Interviewer: A tryptophan sits in a loop of our target, a short-chain alcohol dehydrogenase from Cyanobacteriota, at a site it shares with leucines and several positively charged residues.

The target sequence is: MALPSCAIPLPAMTTATHPCWHDWEGQALIVGPGGIGRALAAELARRAPGLQIRSAGRRGADIPLDLADDPSLAALAARAPGELAPLRVVINTAGLLHDGPLQPEKRLSQVNRQALERSFAVNAFGPLLLAQAIEAALPRDRPVHFASLSARVGSIGDNRLGGWYAYRAAKAAQNQLLRTLAIEWQRRLPQACVTLLHPGTTATPLSAPFGRSVPPTALFSPERAAGHLLDVLEGQTPAGSGAFLAWDGSPVPW

The starting minibinder, 64 residues long, is: DDDDEELADDFFDLMVQAENDGNPEAFNLMLSQSKDSAISFMKYVKKNGIPEEDVFAAVLAYFR

In silico complex, binder last:
């Protein structure tokens, strides 16, 4: 029996946002047990009660995982086919902007090799190596989402201010790496969809001088951000694989 | 002097956040400010206890 996931007929005016995940079965993996990772897990559980949701991370997660640690990735790879299959949704929320004494750079004189390497290990290489580690758990005969949090500051086309050398470069590199993965998977895993997501970093309160409203900006509670991100993912299909999308579904320039 | 430099760095990080969030009005106003003007704004934020979620509204009010 085939499982139709978005086949429920609806009036044309109400079909644009129909949730597709209510009939999904299998497993999901949320990497990064921070606030947005926990909010994503909670919201996904509400939308897709048939998915068994596991967390992965350095501490306090179901599966120990450090994206900068090759033994940790190898351990995940060994477990994934037996413990995570069929893996239908993978969302990476792991990222590194601050790391103890390491602060994002305001100017060139603050750039150092160790910060560059650390940011690249987690922010750029980590998401690709995560995909490599869990690939064997992905079904070939059903839709799959692989999503990773990127950031608008990783857009080369939108970069006006500069600064934050390591973070901007690592997120741009992640974008290229996962775009390349998406192209490969179009041939090898044609029902998989790779999505790079800009989740927003701050909320700007509405300003209303003389009654005028300013639209809400990107700052969200973790719960609101999770809702927006899952709306975007639920609307994604393999035809859109490799896209760089903001929380509102709009494309972010490379 | 060292406190002023830290405030200037904090203002720079706020500009990157405005750019990241797609808040072009706040971003453009901040980008046009001198270092001294940026430091004055950050002192205003601290003195008045402006919450992080209100900072960009404060940018619009302070610099307009």
């Amino acid at each position: 029996m085939a499982l139709p996931s978005c086949a429920i007929p609806l009036p044309a005016m109400t079909t644009a946002t129909h949730p597709c995940w209510h009939d999904w079965e299998g497993q999901a993996l949320i990497v990064g047990p921070g606030g947005i990772g926990r909010a994503l897990a909670a919201e996904l559980a509400r939308r897709a009660p048939g998915l068994q949701i596991r967390s992965a991370g350095r501490r306090g997660a179901d599966i120990p995982l450090d994206l900068a640690d090759d033994p940790s990735l190898a351990a995940l790879a060994a477990r994934a086919p037996g413990e995570l299959a069929p893996l239908r949704v993978v969302i990476n929320t792991a990222g590194l902007l601050h790391d103890g004494p390491l602060q994002p750079e305001k100017r060139l004189s603050q750039v150092n090799r160790q910060a560059l390497e650390r940011s690249f290990a987690v922010n750029a290489f980590g998401p690709l190596l995560l995909a490599q580690a869990i690939e064997a758990a992905l079904p070939r005969d059903r839709p799959v989402h692989f999503a990773s949090l990127s950031a608008r500051v990783g857009s080369i086309g939108d970069n006006r201010l500069g600064g934050w050398y390591a973070y901007r470069a690592a997120k741009a590199a992640q974008n290229q790496l996962l775009r390349t993965l998406a192209i490969e998977w179009q041939r090898r895993l044609p029902q998989a969809c790779v999505t790079l997501l800009h989740p927003g970093t701050t909320a700007t309160p509405l300003s209303a001088p003389f009654g005028r409203s300013v639209p809400p900006t990107a700052l969200f509670s973790p719960e609101r951000a999770a809702g927006h991100l899952l709306d975007v993912l639920e609307g994604q299909t393999p035809a859109g694989s490799g896209a760089f999308l903001a929380w509102d579904g709009s494309p972010v320039p490379w | 002097d060292d406190d002023d430099e830290e405030l200037a760095d904090d203002f720079f990080d706020l500009m990157v956040q405005a750019e990241n969030d797609g808040n072009p009005e706040a971003f453009n106003l901040m980008l046009s400010q001198s270092k001294d003007s940026a430091i004055s704004f950050m002192k205003y934020v601290k003195k008045n206890g402006i919450p992080e979620e209100d900072v960009f509204a404060a940018v619009l009010a302070y610099f307009r």

How do they meet?

Designer: The structures and binding outcomes here are all computational estimates, and none has been measured. The binder's first helix lays Phe12, Met15 and Val16 against the target's Leu161, with Val16 also touching that tryptophan, Trp164. The binder's Asp9, Asp13 and Glu19 form salt bridges with the target's Arg107, Lys106 and Arg168, respectively.

Interviewer: What does Phe27→Met do in the binder's second helix?

Designer: It gives a predicted loss, so Phe27 stays. The ring rests on the target's Arg160 and Leu161, whereas methionine meets Trp164 in a different binding arrangement. The rigid ring may help locate the binder on that loop.

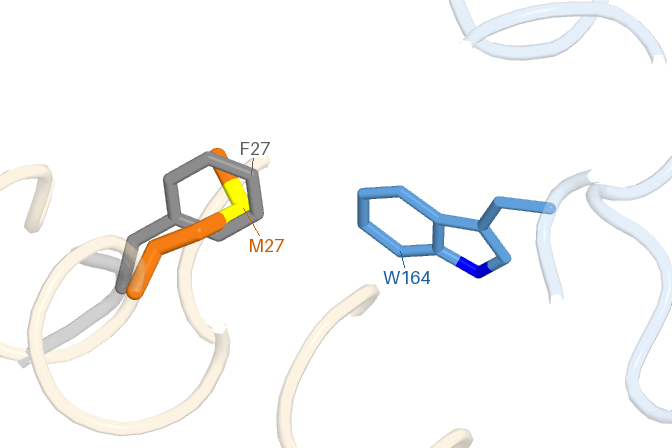
Phe27→Met near the target's Trp164, with the old binder overlaid on the new pose; the old side chain is gray, the new one orange and target residues blue. Each close-up shows one of several predicted models, with close polar atoms joined by dashes; the text goes by what most predictions agree on, which may be fewer bonds.

Interviewer: And Glu19→Ser in the first helix, with Leu31→Gln in the second?

Designer: That design is expected to be a much weaker binder, and it cannot be placed reliably. Besides its salt bridge, Glu19 hydrogen-bonds to the backbone of the target's Arg160 and Leu161, which Leu31 only grazes. Serine is uncharged and probably too short to substitute, though either change could contribute.

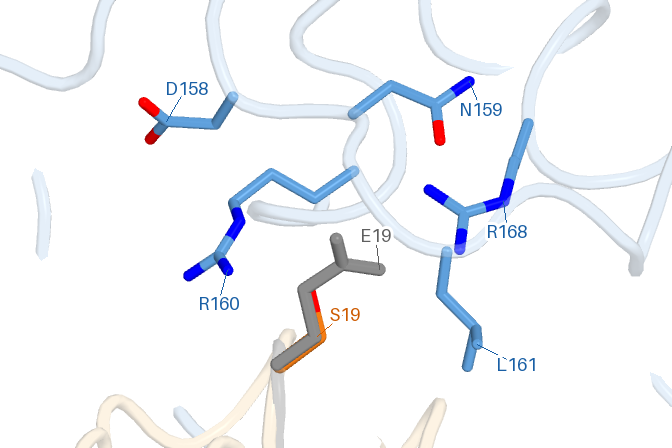
Glu19→Ser overlaid on the earlier pose, near the target's Arg160, Leu161 and Arg168.

Interviewer: What about Gln17→Leu in the first helix?

Designer: A predicted gain, making this the best design so far. Glutamine only brushes the target's Thr201, while leucine settles against both Thr201 and Trp164 as the binder shifts. A nonpolar side chain plausibly suits the tryptophan's ring better than an amide does.

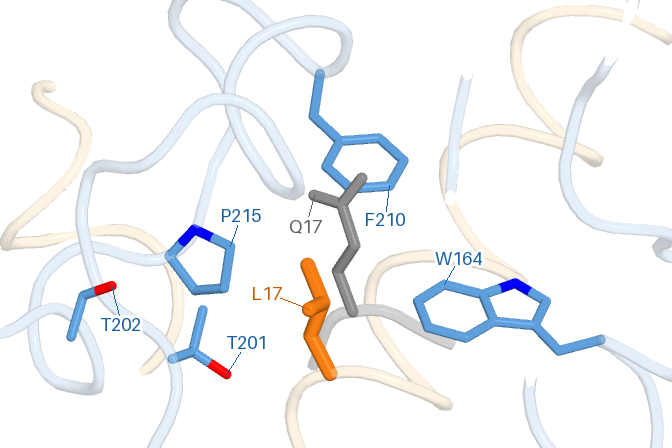
Gln17→Leu with the target's Trp164, Thr201 and Phe210.

Interviewer: Keeping Leu17, what happens with Val16→Phe and Asp21→Ser in the same helix?

Designer: The predicted loss is large. Phenylalanine trades the target's Leu161 for Leu97, Val153 and Tyr167, still touching Trp164. Serine gives up aspartate's hydrogen bonds to the target's Thr201 and meets Leu219. The binder moves, and despite new contacts elsewhere, its Asp13 and Leu17 lose Trp164. The bulky ring may displace them, but the missing hydrogen bonds could matter too.

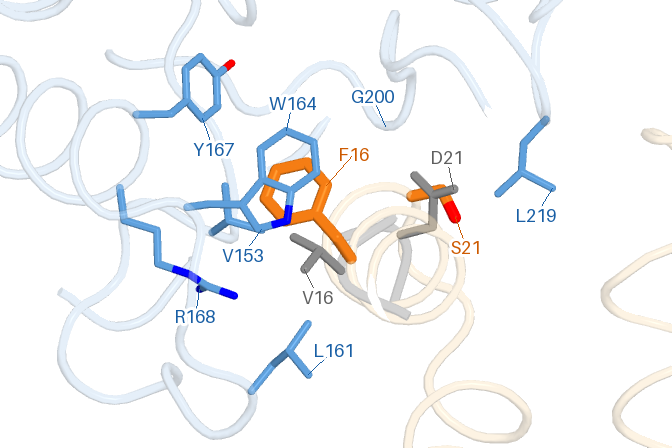
Val16→Phe and Asp21→Ser with the target's Val153, Trp164, Tyr167 and Leu219.

Interviewer: How does Glu52→Pro fare in the fourth helix?

Designer: Predicted binding is about the same, so it is not adopted. Glutamate touches the target's Pro216; proline adds Pro215 and Thr217, with a backbone hydrogen bond to the latter. The extra contacts bring no evident benefit.

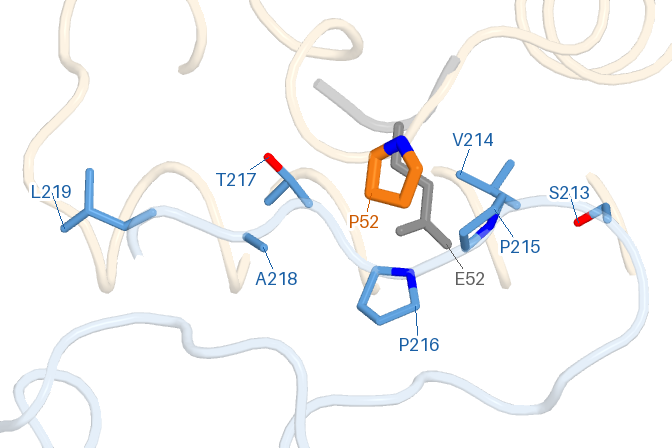
Glu52→Pro beside the target's Pro215, Pro216 and Thr217.

Interviewer: And Glu52→Leu together with its neighbour, Glu53→Tyr?

Designer: This is expected to be a weaker binder. Leucine loses the target's Pro216, while position 53 goes from skimming Thr217 to lying against Thr201. The binder shifts, bringing its Phe56 and Ala57 onto the target. A more hydrophobic fourth helix may encourage a less favorable orientation.

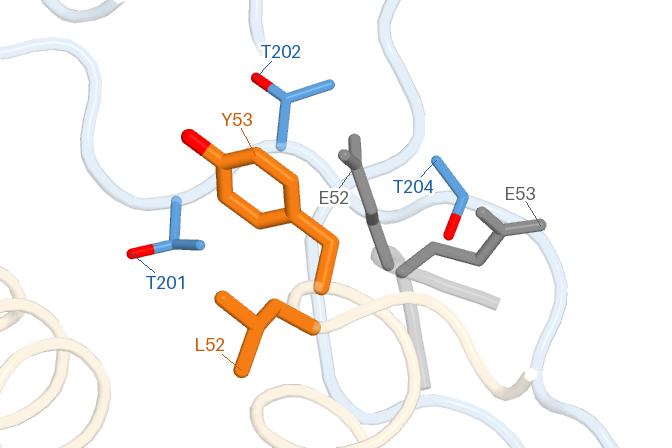
Glu52→Leu and Glu53→Tyr near the target's Thr201, Thr202 and Thr204, with the old binder overlaid on the new pose.

Interviewer: Back in the first helix, what of Phe12→Met with Val16→Pro?

Designer: A large predicted loss, with no dependable placement. Phe12 had fitted against the target's Lys106, Leu161 and Gly163, and Val16 against Leu161 and Trp164. Proline cannot donate a backbone hydrogen bond and may distort the helix, though losing the ring could also hurt.

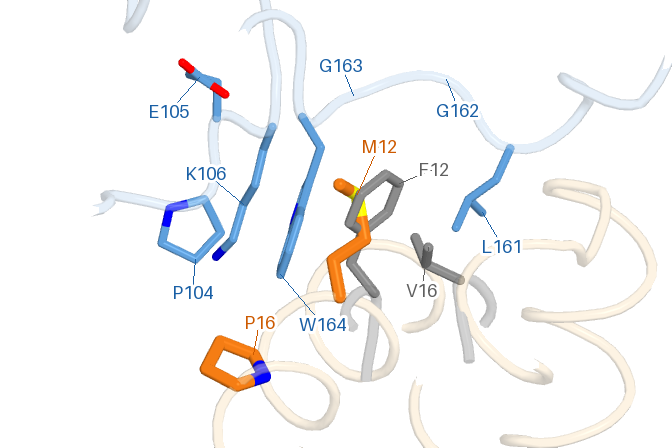
Phe12→Met and Val16→Pro with the target's Lys106, Leu161, Gly163 and Trp164.

Interviewer: What comes of Ser32→Ala in the second helix?

Designer: Expected binding hardly moves, and serine stays. Neither side chain makes lasting contact with the target, which probably explains it.

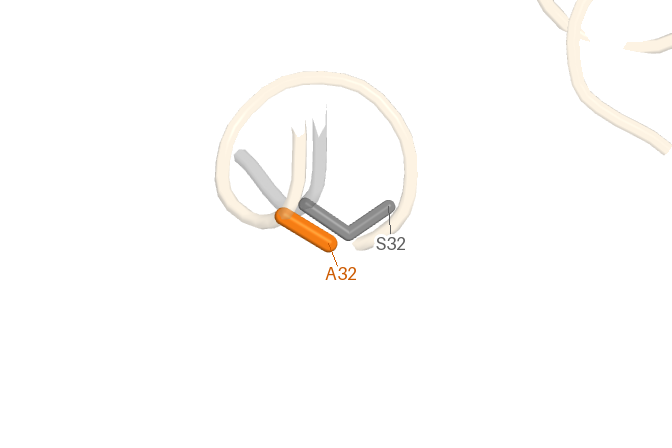
Ser32→Ala, with no target residue near enough to draw.

Interviewer: How about Val16→Ala combined with Glu52→Pro?

Designer: It is expected to be a stronger binder and becomes the best design so far. Alanine keeps the target's Trp164 but lets go of Leu161, and position 52 moves from the target's Pro216 to Phe210. Since proline alone made little difference, the benefit seems to require alanine, by itself or in combination. Its small side chain may let the first helix sit more comfortably against the tryptophan.

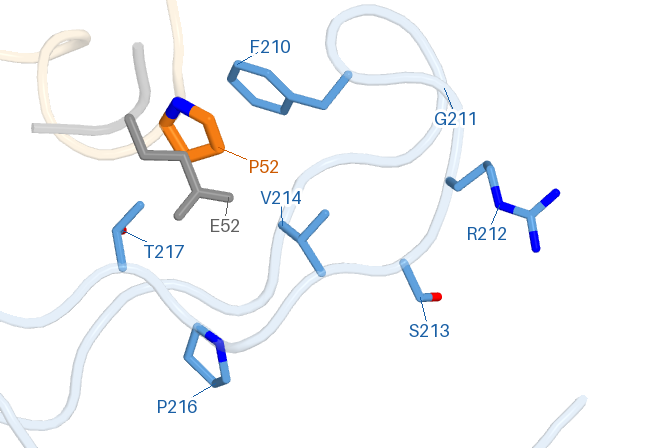
Glu52→Pro with the target's Phe210, Val214 and Pro216.

Interviewer: With Ala16, Leu17 and Pro52 carried forward, what does Asp10→Trp do?

Designer: Predicted binding falls sharply. Aspartate, in the first helix, lies against the target's Leu206 and Pro209. Tryptophan finds no stable contact, and the binder shifts. Although those neighbours are nonpolar, there may be no room for so large a ring.

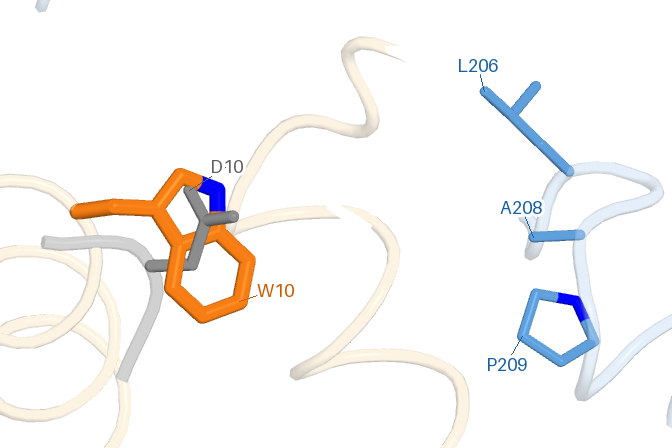
Asp10→Trp near the target's Leu206, Ala208 and Pro209.

Interviewer: And Pro24→Thr in the second helix, with Tyr44→Ser in the third?

Designer: The prediction is essentially level, and neither is kept. Both positions lack a persistent target contact, before and after.

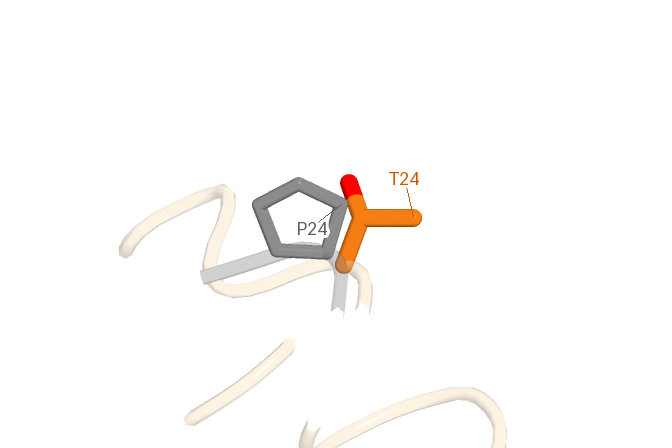
Pro24→Thr, with no target residue close enough to show.

Interviewer: What about Pro24→Thr alone?

Designer: That gives a large predicted loss. Unlike proline, threonine reaches the target, touching Gly200 and Phe220 and hydrogen-bonding to the backbone of Thr201. The binder shifts, and its Asp10 loses the target's Pro209. Proline may help set the second helix's shape, but the contacts don't explain why threonine is tolerated alongside Ser44.

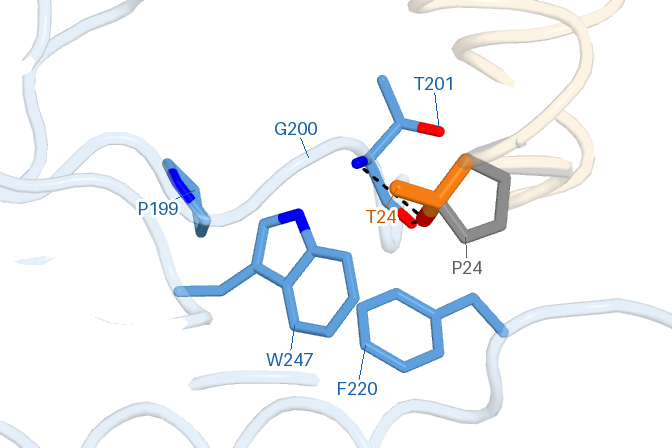
Pro24→Thr near the target's Gly200, Thr201 and Phe220, with the old binder overlaid on the new pose.

Interviewer: How does Phe12→Glu turn out?

Designer: A far weaker binder is expected, and its position on the target is uncertain. The ring had covered the target's Lys106, Leu161 and Gly163. Glutamate could in principle pair with the lysine, but this spot appears to need nonpolar surface more than another charge.

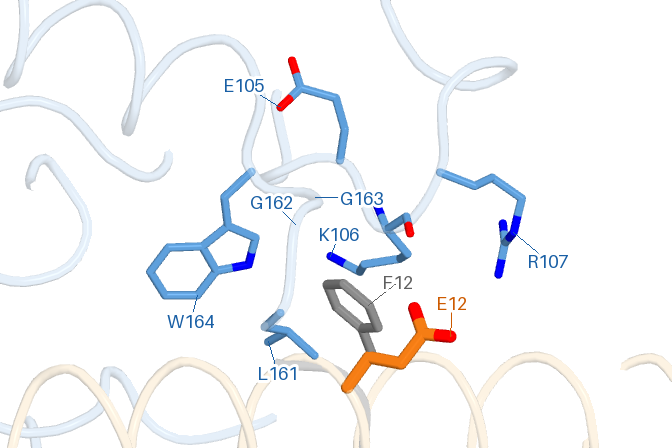
Phe12→Glu overlaid on the earlier pose, near the target's Lys106, Leu161 and Gly163.

Interviewer: And Ala16→Asp with Glu53→Gln?

Designer: The pair brings a large predicted loss and no trustworthy arrangement. Ala16 had rested on the target's Trp164, while Glu53 scarcely reached Thr217. Burying a charge beside the tryptophan is the likelier cause, though the changes aren't separated.

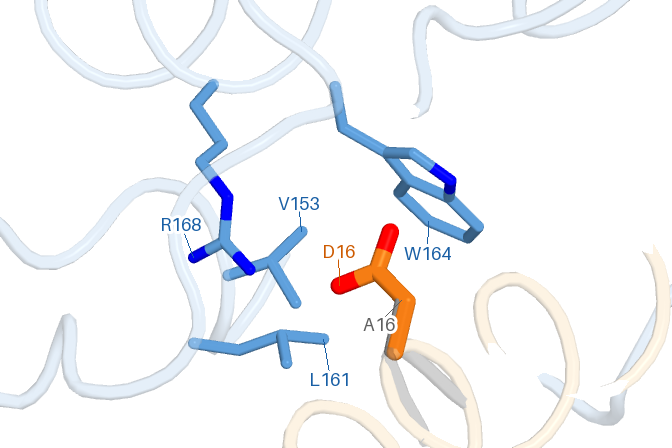
Ala16→Asp overlaid on the earlier pose, near the target's Val153, Leu161, Trp164 and Arg168.

Interviewer: What does the opposite charge do, in Ala16→Lys?

Designer: It too is expected to be a much weaker binder, with no reliable placement. Where alanine fits against the target's Trp164, lysine is probably too long, and it brings positive charge near the target's Lys106 and Arg168.

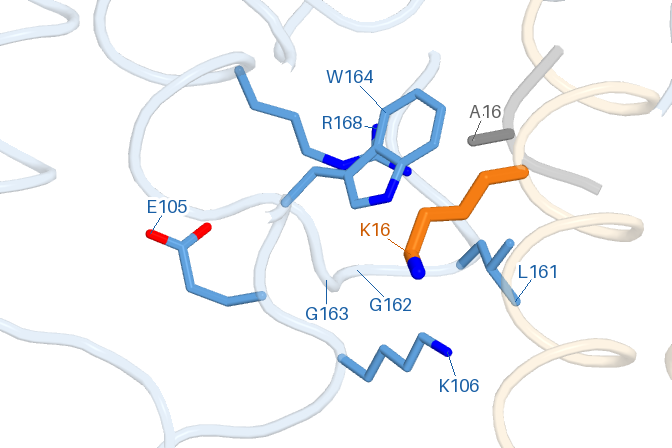
Ala16→Lys with the target's Lys106, Leu161, Trp164 and Arg168.

Interviewer: Which design is best overall?

Designer: The one carrying Val16→Ala, Gln17→Leu and Glu52→Pro. It is expected to be a much stronger binder than the start, and its interface is predicted with confidence.

Its sequence is: DDDDEELADDFFDLMALAENDGNPEAFNLMLSQSKDSAISFMKYVKKNGIPPEDVFAAVLAYFR

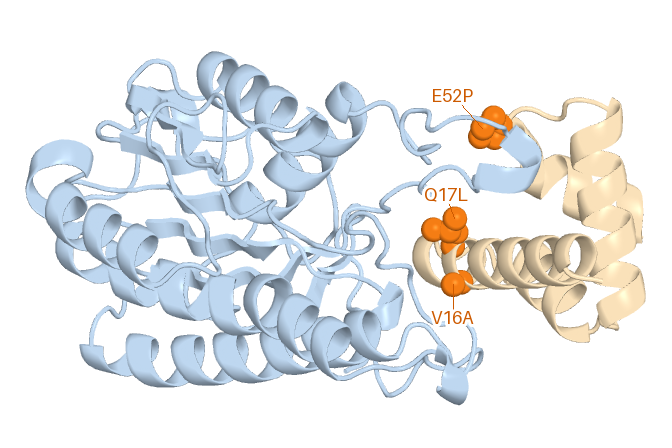
The whole final complex, with the target pale blue, the binder pale orange and side chains that differ from the start as orange spheres.

Interviewer: So what does this target want from a binder?

Designer: The predictions favor a helix that lays nonpolar side chains on the target's Leu161 and Trp164: aromatic Phe12, Met15, a small residue at 16 and leucine at 17, supported by Phe27 from the second helix. Around them, the binder's acidic Asp9, Asp13 and Glu19 meet the target's positive charges, and its Asn20 hydrogen-bonds to Arg152, Val153 and His198, although of those four binder residues only Glu19 is varied here. Pro52 touches the target's Phe210, with no benefit shown on its own.

They also favor keeping the binder's Pro24, and avoiding charge at 12 or 16, a large ring at 10, and probably bulk or proline at 16. Extra contacts appear to be worth little if they unseat the first helix from the tryptophan's loop.